# Mutating an antibody Fv against a DUF2190 family protein

The target is a DUF2190 family protein from Dethiosulfovibrio.

Target sequence: MRTYVEIGGRMDYTPTEDVSVDDVVVLGGRIGVATTDIPAGKMGVLAVVGVFRLPAVTGTAFAPGEALYWDASAGSLTRDGTGNKPLAGYAWTPKVASANFGEVKID

Starting Fv, numbered sequentially along each chain: VH: EVQLVESGGGLVQPGGSLRLSCAASGFQIAGFAIHWVRQAPGKGLEWVAVVRPLRDTTNYADSVKGRFTISADTSKNTAYLQMNSLRAEDTAVYYCSRRLGQESQALGYWGQGTLVTVSS VL: DIQMTQSPSSLSASVGDRVTITCRASQDIGNRLAWYQQKPGKAPKLLIYSATTLQSGVPSRFSGSRSGTDFTLTISSLQPEDFATYYCQQQDISTGLATFGQGTKVEIK

In silico complex, binder last:
Amino acid sequence: MRTYVEIGGRMDYTPTEDVSVDDVVVLGGRIGVATTDIPAGKMGVLAVVGVFRLPAVTGTAFAPGEALYWDASAGSLTRDGTGNKPLAGYAWTPKVASANFGEVKID
Amino acid sequence: EVQLVESGGGLVQPGGSLRLSCAASGFQIAGFAIHWVRQAPGKGLEWVAVVRPLRDTTNYADSVKGRFTISADTSKNTAYLQMNSLRAEDTAVYYCSRRLGQESQALGYWGQGTLVTVSS
Amino acid sequence: DIQMTQSPSSLSASVGDRVTITCRASQDIGNRLAWYQQKPGKAPKLLIYSATTLQSGVPSRFSGSRSGTDFTLTISSLQPEDFATYYCQQQDISTGLATFGQGTKVEIK
């Protein structure tokens, strides 16, 4: 019996509410990114591995390799993991403090 | 704290133009659909337009298509409603609103509104 | 287009009464319906989303239900602060339209 199932770069997902393409979806302690519009109750696909350009807090710089969390209420990446925020991944490229987007490697 | 503040309302003649602003704080508008909803004096709520700023995806009520343009500037964390060819029936309080988030498309956050009066 | 038919257009009730407001969708919208409360001079306030889910901070006397395309907002024991106009709204992502019902004005005797 094999323990291997699949590469794990994509995940099937059936939302309870409509999801639009590029929405960040919280999956317990992690995130995925919708690859298409997914109507409520229909199966679609999330990307769960890869580098994504997502909205990010202003006023905070990211250095490559820093842990980034998803603040679902603010709709943004942050270095602040308090409040049980899911881990988004790690900063892929530098973000200057004034920028409102950052690149995160999700895995 | 999530806040939305509308501005830019005023008195305008029929056929005129006006641009409304919706300044957001406490969240990044790039992560959410932003709506405009209007309410004529003594009347019910009427949905006007939506923008999804990340992909600049928009939609409009039939009553405003071709005359109104919704937009967003994520660097200013502000949404806009450009209203052209204004008519008397466009007189209303204009609200901007944000959906709750992943849990629902329902409009959970509202500004206090800005009044637009279209009058000769 | 999806039409939302809300009834009654107005009602009067006493403190403590059970109040029921209905909204009918012209086609199947699943559970994608929200209820809002609006007091004079104020922005609408979300009460219920997904037909039955109570928004945080909303008193438990408010509840929502669905039967097919018929949706109901119930106030189990009307309070003086519940004087307001109530709106239903459908939320169909495929159209991008957020159609509202015409509203129900609740007056307290």
């Amino acid at each position: 019996m094999r323990t291997y199932v699949e590469i794990g770069g994509r995940m099937d997902y059936t939302p309870t509410e409509d999801v639009s393409v590029d929405d960040v979806v919280v999956l317990g302690g992690r995130i995925g990114v919708a690859t298409t519009d997914i109507p409520a109750g229909k199966m679609g696909v999330l990307a769960v591995v890869g580098v994504f350009r997502l909205p990010a807090v202003t006023g905070t710089a990211f250095a490559p390799g820093e842990a980034l969390y998803w603040d679902a209420s603010a709709g943004s990446l942050t270095r602040d993991g308090t409040g049980n925020k899911p881990l988004a991944g790690y900063a892929w490229t530098p973000k200057v403090a004034s920028a409102n987007f950052g690149e995160v490697k999700i895995d | 704290e999530v806040q939305l503040v509308e501005s830019g309302g005023g008195l305008v003649q029929p056929g005129g133009s006006l641009r409304l602003s919706c300044a957001a704080s406490g969240f990044q508008i790039a992560g959410f659909a932003i709506h405009w909803v209007r309410q004529a004096p003594g009347k019910g709520l009427e949905w006007v337009a939506v923008v999804r700023p990340l992909r600049d995806t928009t939609n409009y009520a039939d009553s405003v298509k071709g005359r109104f343009t919704i937009s967003a500037d994520t660097s200013k964390n502000t949404a806009y409603l450009q209203m052209n060819s204004l008519r008397a029936e466009d007189t209303a309080v204009y609200y901007c609103s944000r959906r709750l988030g992943q849990e629902s498309q329902a409009l959970g956050y509202w500004g206090q509104g800005t009044l637009v009066t279209v009058s000769s | 287009d999806i039409q939302m038919t809300q009834s009654p257009s107005s009602l009067s009730a006493s403190v403590g009464d059970r109040v029921t407001i209905t909204c009918r969708a012209s086609q199947d919208i699943g559970n994608r319906l929200a209820w809002y409360q609006q007091k004079p001079g104020k922005a609408p306030k979300l009460l219920i989303y997904s037909a039955t889910t109570l928004q945080s901070g909303v008193p438990s006397r408010f509840s929502g239900s669905r039967s097919g395309t018929d949706f109901t907002l119930t106030i189990s024991s009307l309070q003086p602060e519940d004087f307001a106009t109530y709106y239903c709204q459908q939320q169909d992502i495929s159209t991008g339209l957020a159609t509202f019902g015409q509203g129900t004005k609740v007056e307290i005797k």

All structures and binding outcomes here are computed predictions, not measurements.

## 1. VH R55N and VH S104R

VH R55, in CDR-H2, rests against target V21 and forms a salt bridge with D22, while VH S104, in CDR-H3, only grazes E17. For the R55N/S104R mutant, predicted affinity improves, and it becomes the parent sequence. VH N55 hydrogen-bonds to D22, and VH R104 lies against E17. Positive charge beside that glutamate may outweigh the lost salt bridge, though the two effects are not separated.

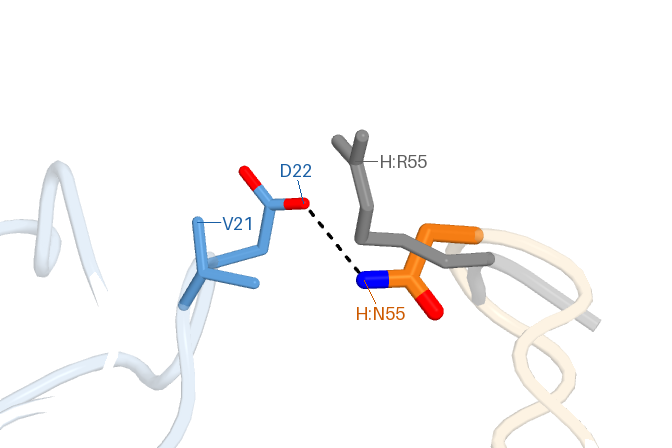
VH R55N beside target V21 and D22, with the old side chain gray, the new one orange and target residues blue. Each close-up shows one of several predicted models, with close polar atoms joined by dashes; the text goes by what most predictions agree on, which may be fewer bonds.

## 2. VH R104Y

VH R104 lies against target E17. This mutation lowers predicted affinity and is dropped. Tyrosine still touches E17, so the glutamate probably favors a positive partner over bulk alone.

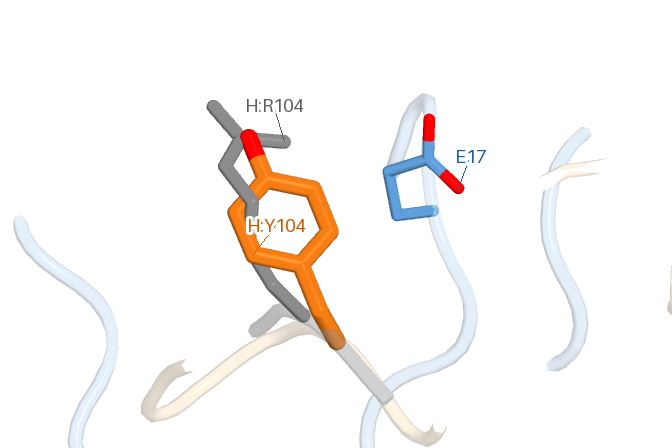
VH R104Y beside target E17.

## 3. VH F27Y and VL I93M

VH F27, in CDR-H1, touches target A74, and VL I93, in CDR-L3, meets D18 and D37. Once both mutations are made, the modelled interaction weakens, so neither is kept. VH Y27 retains A74, but VL M93 only brushes D18 and S20. The flexible methionine may fit less snugly, although the tyrosine could also contribute.

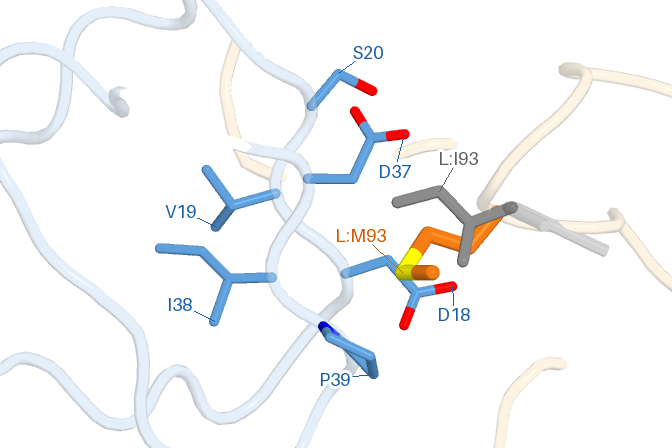
VL I93M with target D18, V19, S20, D37, I38 and P39.

## 4. VH A30T and VH F32Y

In CDR-H1, VH A30 sits against target P55 and F101, and VH F32 covers A74 and G75. Predicted binding places this mutant far below the parent sequence, which stays. The pose shifts, leaving VH T30 near T16 and VH Y32 hydrogen-bonded to D18. VH Q28 and VH R52 lose their bonds to the A56 and V21 backbones. The original site may not accommodate larger, more polar side chains here.

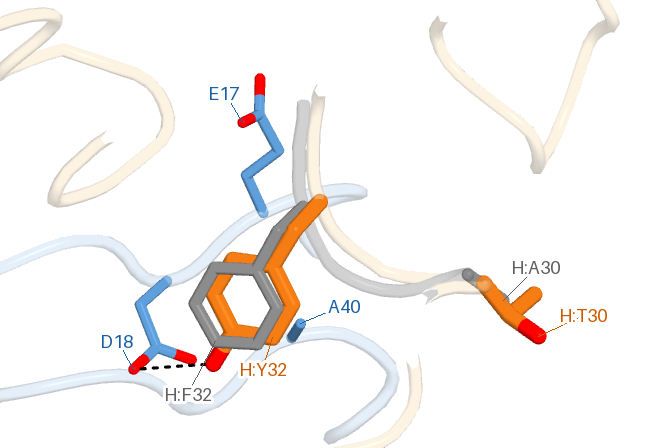
VH F32Y and VH A30T near target E17, D18 and A40, with the old binder laid onto the new pose.

## 5. VH A30W, VH F32K and VH Q105L

VH A30 and VH F32 contact target P55/F101 and A74/G75, while VH Q105, in CDR-H3, hydrogen-bonds to the D18 backbone. The model suggests that these mutations leave affinity far lower, and they are discarded. No reliable binding arrangement emerges. Crowding by tryptophan, charge on a nonpolar contact and a lost hydrogen bond are all plausible causes.

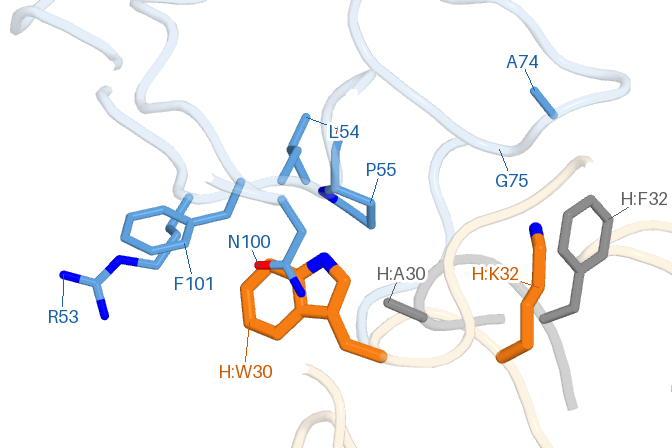
VH A30W and VH F32K with target P55, A74, G75, N100 and F101.

## 6. VH L54F and VH R104Y

VH L54, in CDR-H2, fits against target D22, P55 and F101, and VH R104 meets E17. Predicted affinity for this mutant declines sharply, and it is set aside. Its placement on the target is uncertain. R104Y alone costs less, suggesting that phenylalanine adds a penalty, perhaps by overfilling leucine's space.

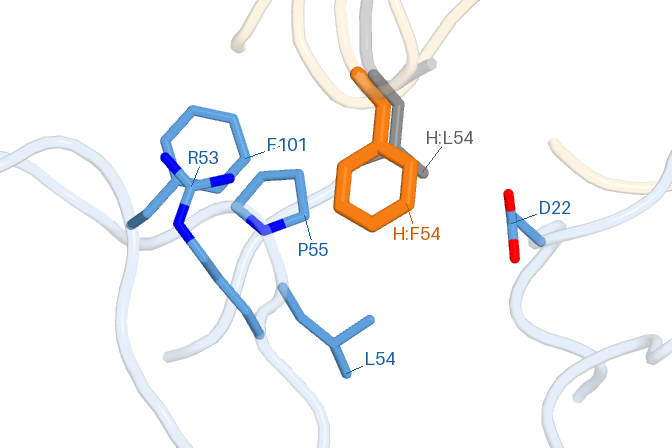
VH L54F with target D22, R53, L54, P55 and F101.

## 7. VH G31L

VH G31, in CDR-H1, lightly touches target P55 and G75. Leucine here greatly lowers predicted affinity, so glycine stays. The mutant has no dependable docked position. There may be no room for a side chain, or the loop may need a backbone shape that glycine allows.

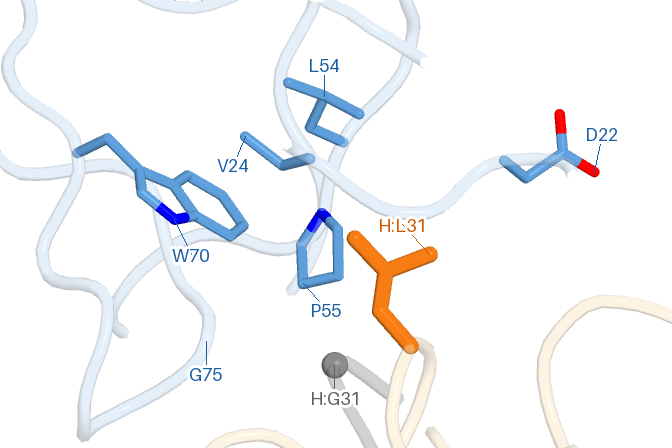
VH G31L with target D22, V24, L54, P55, W70 and G75.

## 8. VL R32K

VL R32, in CDR-L1, forms a salt bridge with target D18. With lysine in place, the predicted interaction is about as strong as before, and the parent sequence is retained. The salt bridge survives, and VL I93 picks up a backbone hydrogen bond to D18 and contact with S20. Either positive side chain appears to serve.

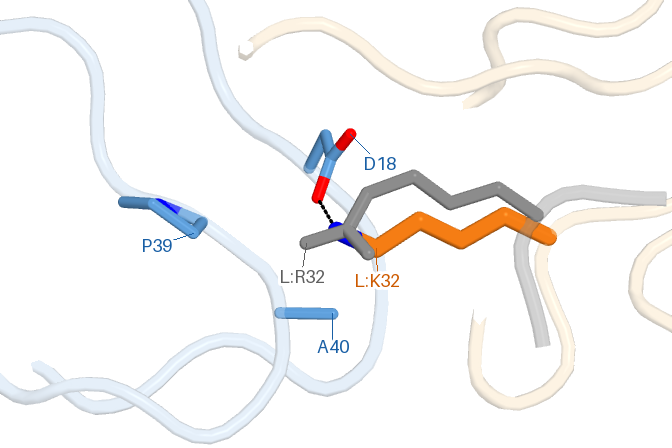
VL R32K with target D18, P39 and A40.

## 9. VH G31D, VH F32Y and VH R99A

VH G31 grazes target P55 and G75, VH F32 covers A74 and G75, and VH R99, in CDR-H3, pairs with D23. Computed binding puts this mutant far below the parent sequence, and it is dropped. The model cannot place it with confidence. Alanine cannot form the salt bridge, and both CDR-H1 positions have already changed in poorly faring mutants, so the cause may be shared.

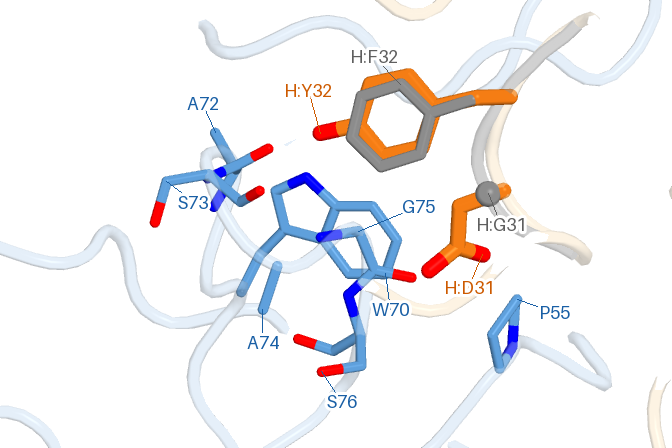
VH F32Y and VH G31D near target P55, W70, A74 and G75, with the mutant laid onto the earlier design's pose.

## 10. VL I93F

VL I93 touches target D18 and D37. The model suggests that phenylalanine leaves affinity far higher, and this mutant becomes the parent sequence. VL F93 keeps those neighbors and also reaches V19, I38 and P39. Its broad, rigid ring probably covers nonpolar surface that isoleucine and methionine leave exposed.

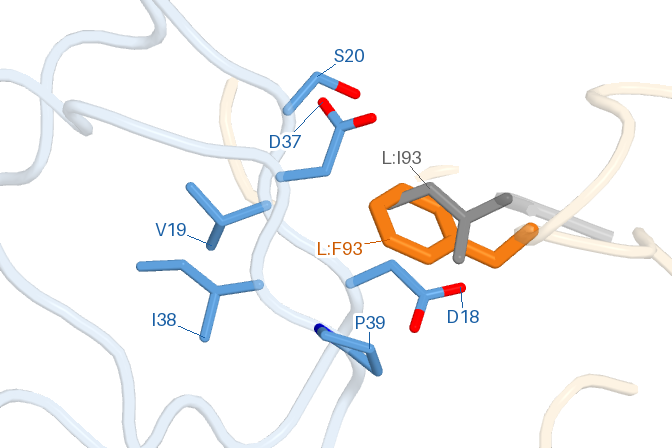
VL I93F with target D18, V19, S20, D37, I38 and P39.

## 11. VH F27T, VH N55R and VL Y49R

VH F27 touches target A74, VH N55 hydrogen-bonds to D22, and the framework residue VL Y49 lies against E17. For this mutant, predicted affinity improves, and all three mutations carry forward. VH T27 adds a hydrogen bond to the A74 backbone, VH R55 restores the D22 salt bridge, and VL R49 forms one with E17. VH R98 also regains a bond to the S73 backbone, while VH Q28 loses its bond to A56. Better polar pairing is a likely explanation, with no single mutation isolated.

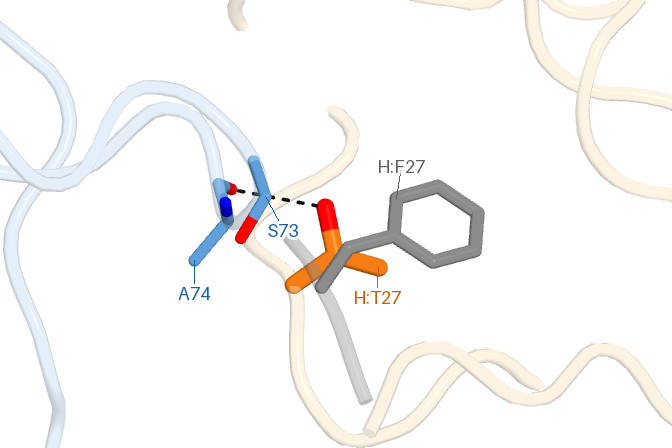
VH F27T beside target S73 and A74.

## 12. VL S50I

VL S50, in CDR-L2, touches target E17. Isoleucine keeps predicted affinity essentially unchanged and is not adopted. It also meets E17, while VH Q102 loses contact with W70 and VH Q105 loses a hydrogen bond to S20. Extra nonpolar bulk seems to offer little beside this glutamate.

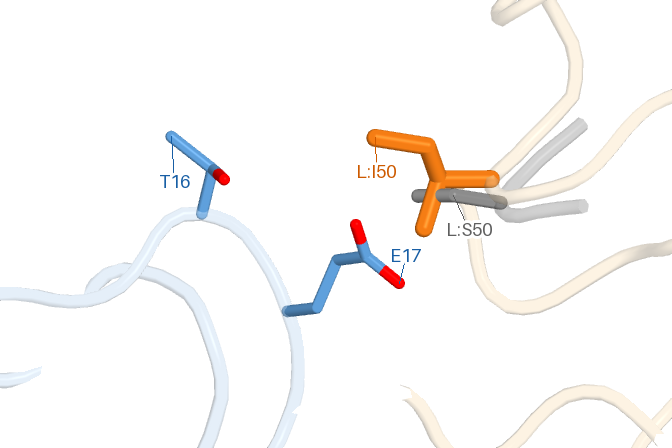
VL S50I beside target T16 and E17.

## 13. VH R55F, VH R98K and VH R99I

VH R55 and VH R99 form salt bridges with target D22 and D23, and VH R98, in CDR-H3, hydrogen-bonds to the S73 backbone. Once all three are replaced, the predicted interaction is severely undermined, so the arginines stay. No trustworthy complex is modelled. Offering nonpolar side chains to the adjacent aspartates is a likely cost, while the effect of lysine is unresolved.

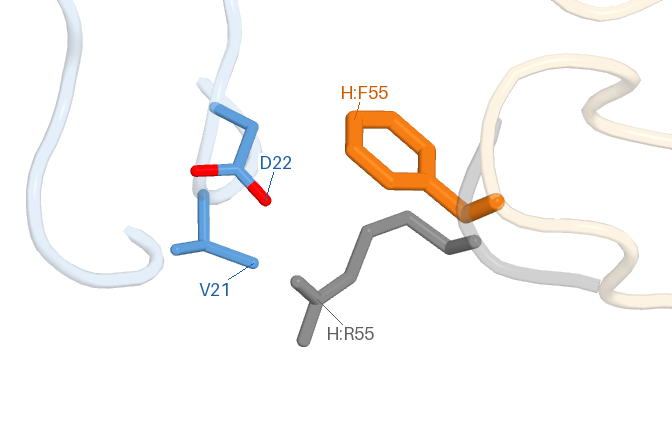
VH R55F beside target V21 and D22.

## 14. VH A30P, VH R52P and VL S50G

VH A30 meets target P55 and F101, and VL S50 touches E17. VH R52, in CDR-H2, engages both D23 and the V21 backbone. Predicted binding ranks this mutant far below the parent sequence, and it is discarded. VH P30 keeps only F101, while VH P52 and VL G50 make no lasting contact. VH Q28 also loses its backbone bond to A74. Removing arginine's polar contacts probably hurts, and the prolines may distort their loops.

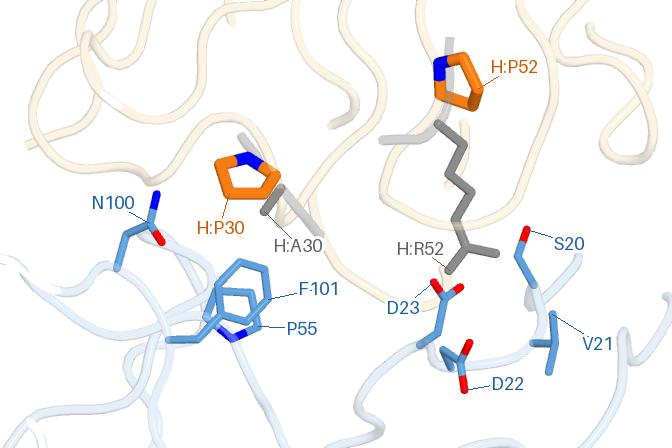
VH A30P and VH R52P with target V21, D22, D23, P55 and F101.

## 15. VH Q28R and VL R49A

VH Q28, in CDR-H1, lies along target P55, A56 and S76 and bonds backbone to backbone with A74. VL R49 pairs with E17. The model suggests that these mutations leave affinity lower, and neither is kept. VH R28 preserves glutamine's contacts, whereas VL A49 no longer holds E17. The missing salt bridge is the more evident suspect, though CDR-H3 also loses hydrogen bonds to V26 and S20.

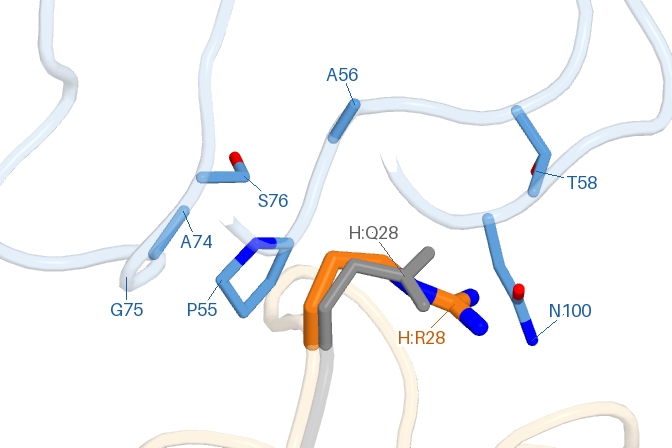
VH Q28R with target P55, A56, T58, A74, G75, S76 and N100.

## 16. VH T27V and VH R98H

VH T27 and VH R98 hydrogen-bond to the target backbone at A74 and S73, respectively. Predicted affinity for this mutant declines, and the parent sequence stands. Valine still touches A74 but lacks threonine's hydroxyl, and histidine makes no consistent contact. Losing both bonds to this target loop may explain the decline, despite VH Q28 regaining its bond to A56.

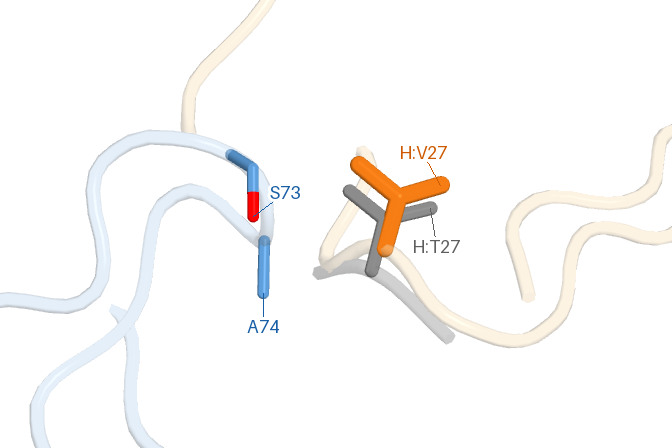
VH T27V beside target S73 and A74.

## 17. VH Q28T, VH Q102E and VL F93I

VH Q28 lies along target P55, A56 and S76. VH Q102, in CDR-H3, touches D23 and W70 and bonds to the V24 backbone, while VL F93 covers D18–S20 and D37–P39. Together these mutations greatly lower predicted affinity and are dropped. The bound arrangement is unresolved. F93I reverses an earlier large gain, and glutamate may be repelled by D23; threonine's share is unknown.

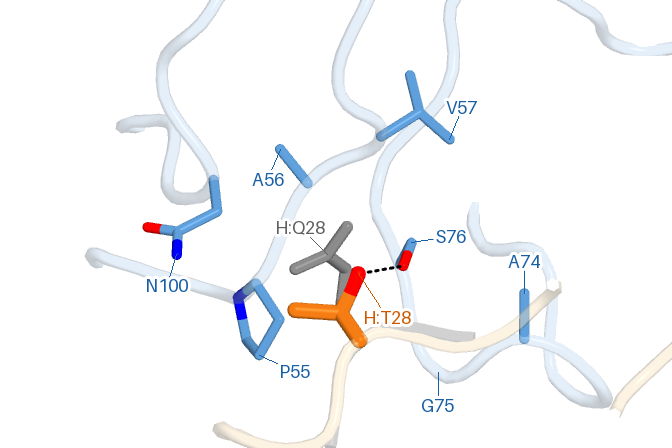
VH Q28T with target P55, A56, V57, A74, G75, S76 and N100.

## 18. VH R55I, VH R99S and VL S50N

VH R55 and VH R99 pair with target D22 and D23, and VL S50 touches E17. Once these mutations are made, the modelled interaction is much weaker, and none is kept. VH I55 only skims V21 and D22, VH S99 has no stable contact, and VL N50 still meets E17. Losing both salt bridges is the likeliest cause.

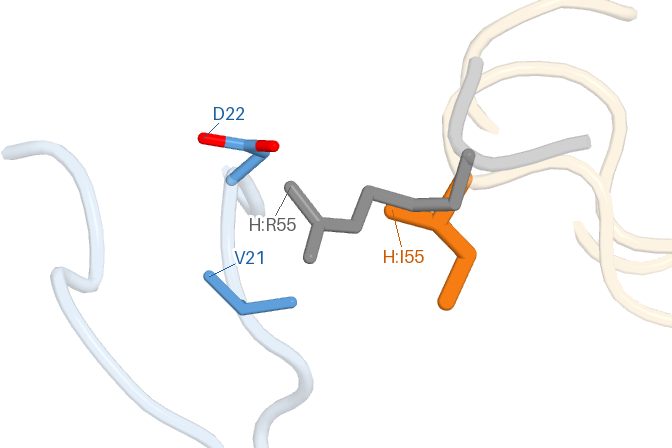
VH R55I beside target V21 and D22.

## What this target wants from a binder

The best design is mutant 11, carrying VH F27T, VH S104R, VL Y49R and VL I93F, with VH R55 restored. It has a confidently modelled interface and is predicted to bind far better than the starting Fv.

Final sequence: VH: EVQLVESGGGLVQPGGSLRLSCAASGTQIAGFAIHWVRQAPGKGLEWVAVVRPLRDTTNYADSVKGRFTISADTSKNTAYLQMNSLRAEDTAVYYCSRRLGQERQALGYWGQGTLVTVSS VL: DIQMTQSPSSLSASVGDRVTITCRASQDIGNRLAWYQQKPGKAPKLLIRSATTLQSGVPSRFSGSRSGTDFTLTISSLQPEDFATYYCQQQDFSTGLATFGQGTKVEIK

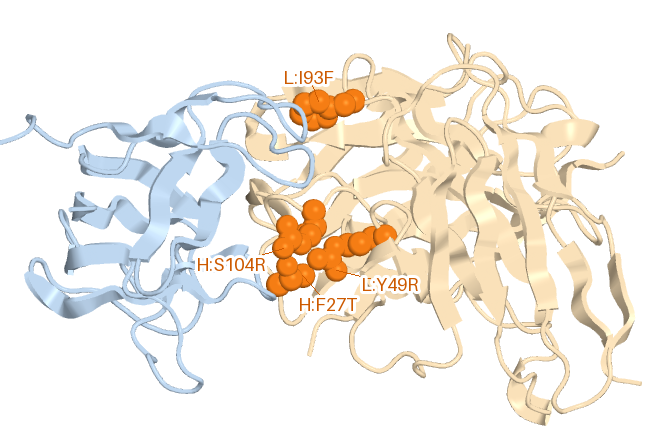
The final complex, with the target pale blue, the binder pale orange and side chains that differ from the start as orange spheres.

The predictions favor positive charge facing the target's acidic residues: VH R104 and VL R49 at E17, arginine or lysine at VL 32 for D18, VH R55 at D22, and VH R52 and VH R99 at D23. Asparagine at VH 55 also appears workable. The clearest single gain comes from phenylalanine at VL 93, against target V19, I38 and P39.

Around target P55, A74, G75 and F101, the predictions favor keeping VH A30 and VH G31 small and VH F32 and VH L54 nonpolar. VH T27 and VH R98 supply hydrogen bonds to the target's S73–A74 backbone, and VH Q102, VH E103 and VH Q105 bond to the backbone at V24, V26 and D18.

They disfavor added bulk at VH 30, 31 and 54, proline in these loops, and removing the positive partners of E17 and D23. Of these warnings, only VH G31L and VH R104Y rest on single mutations; the rest are inferred from combinations.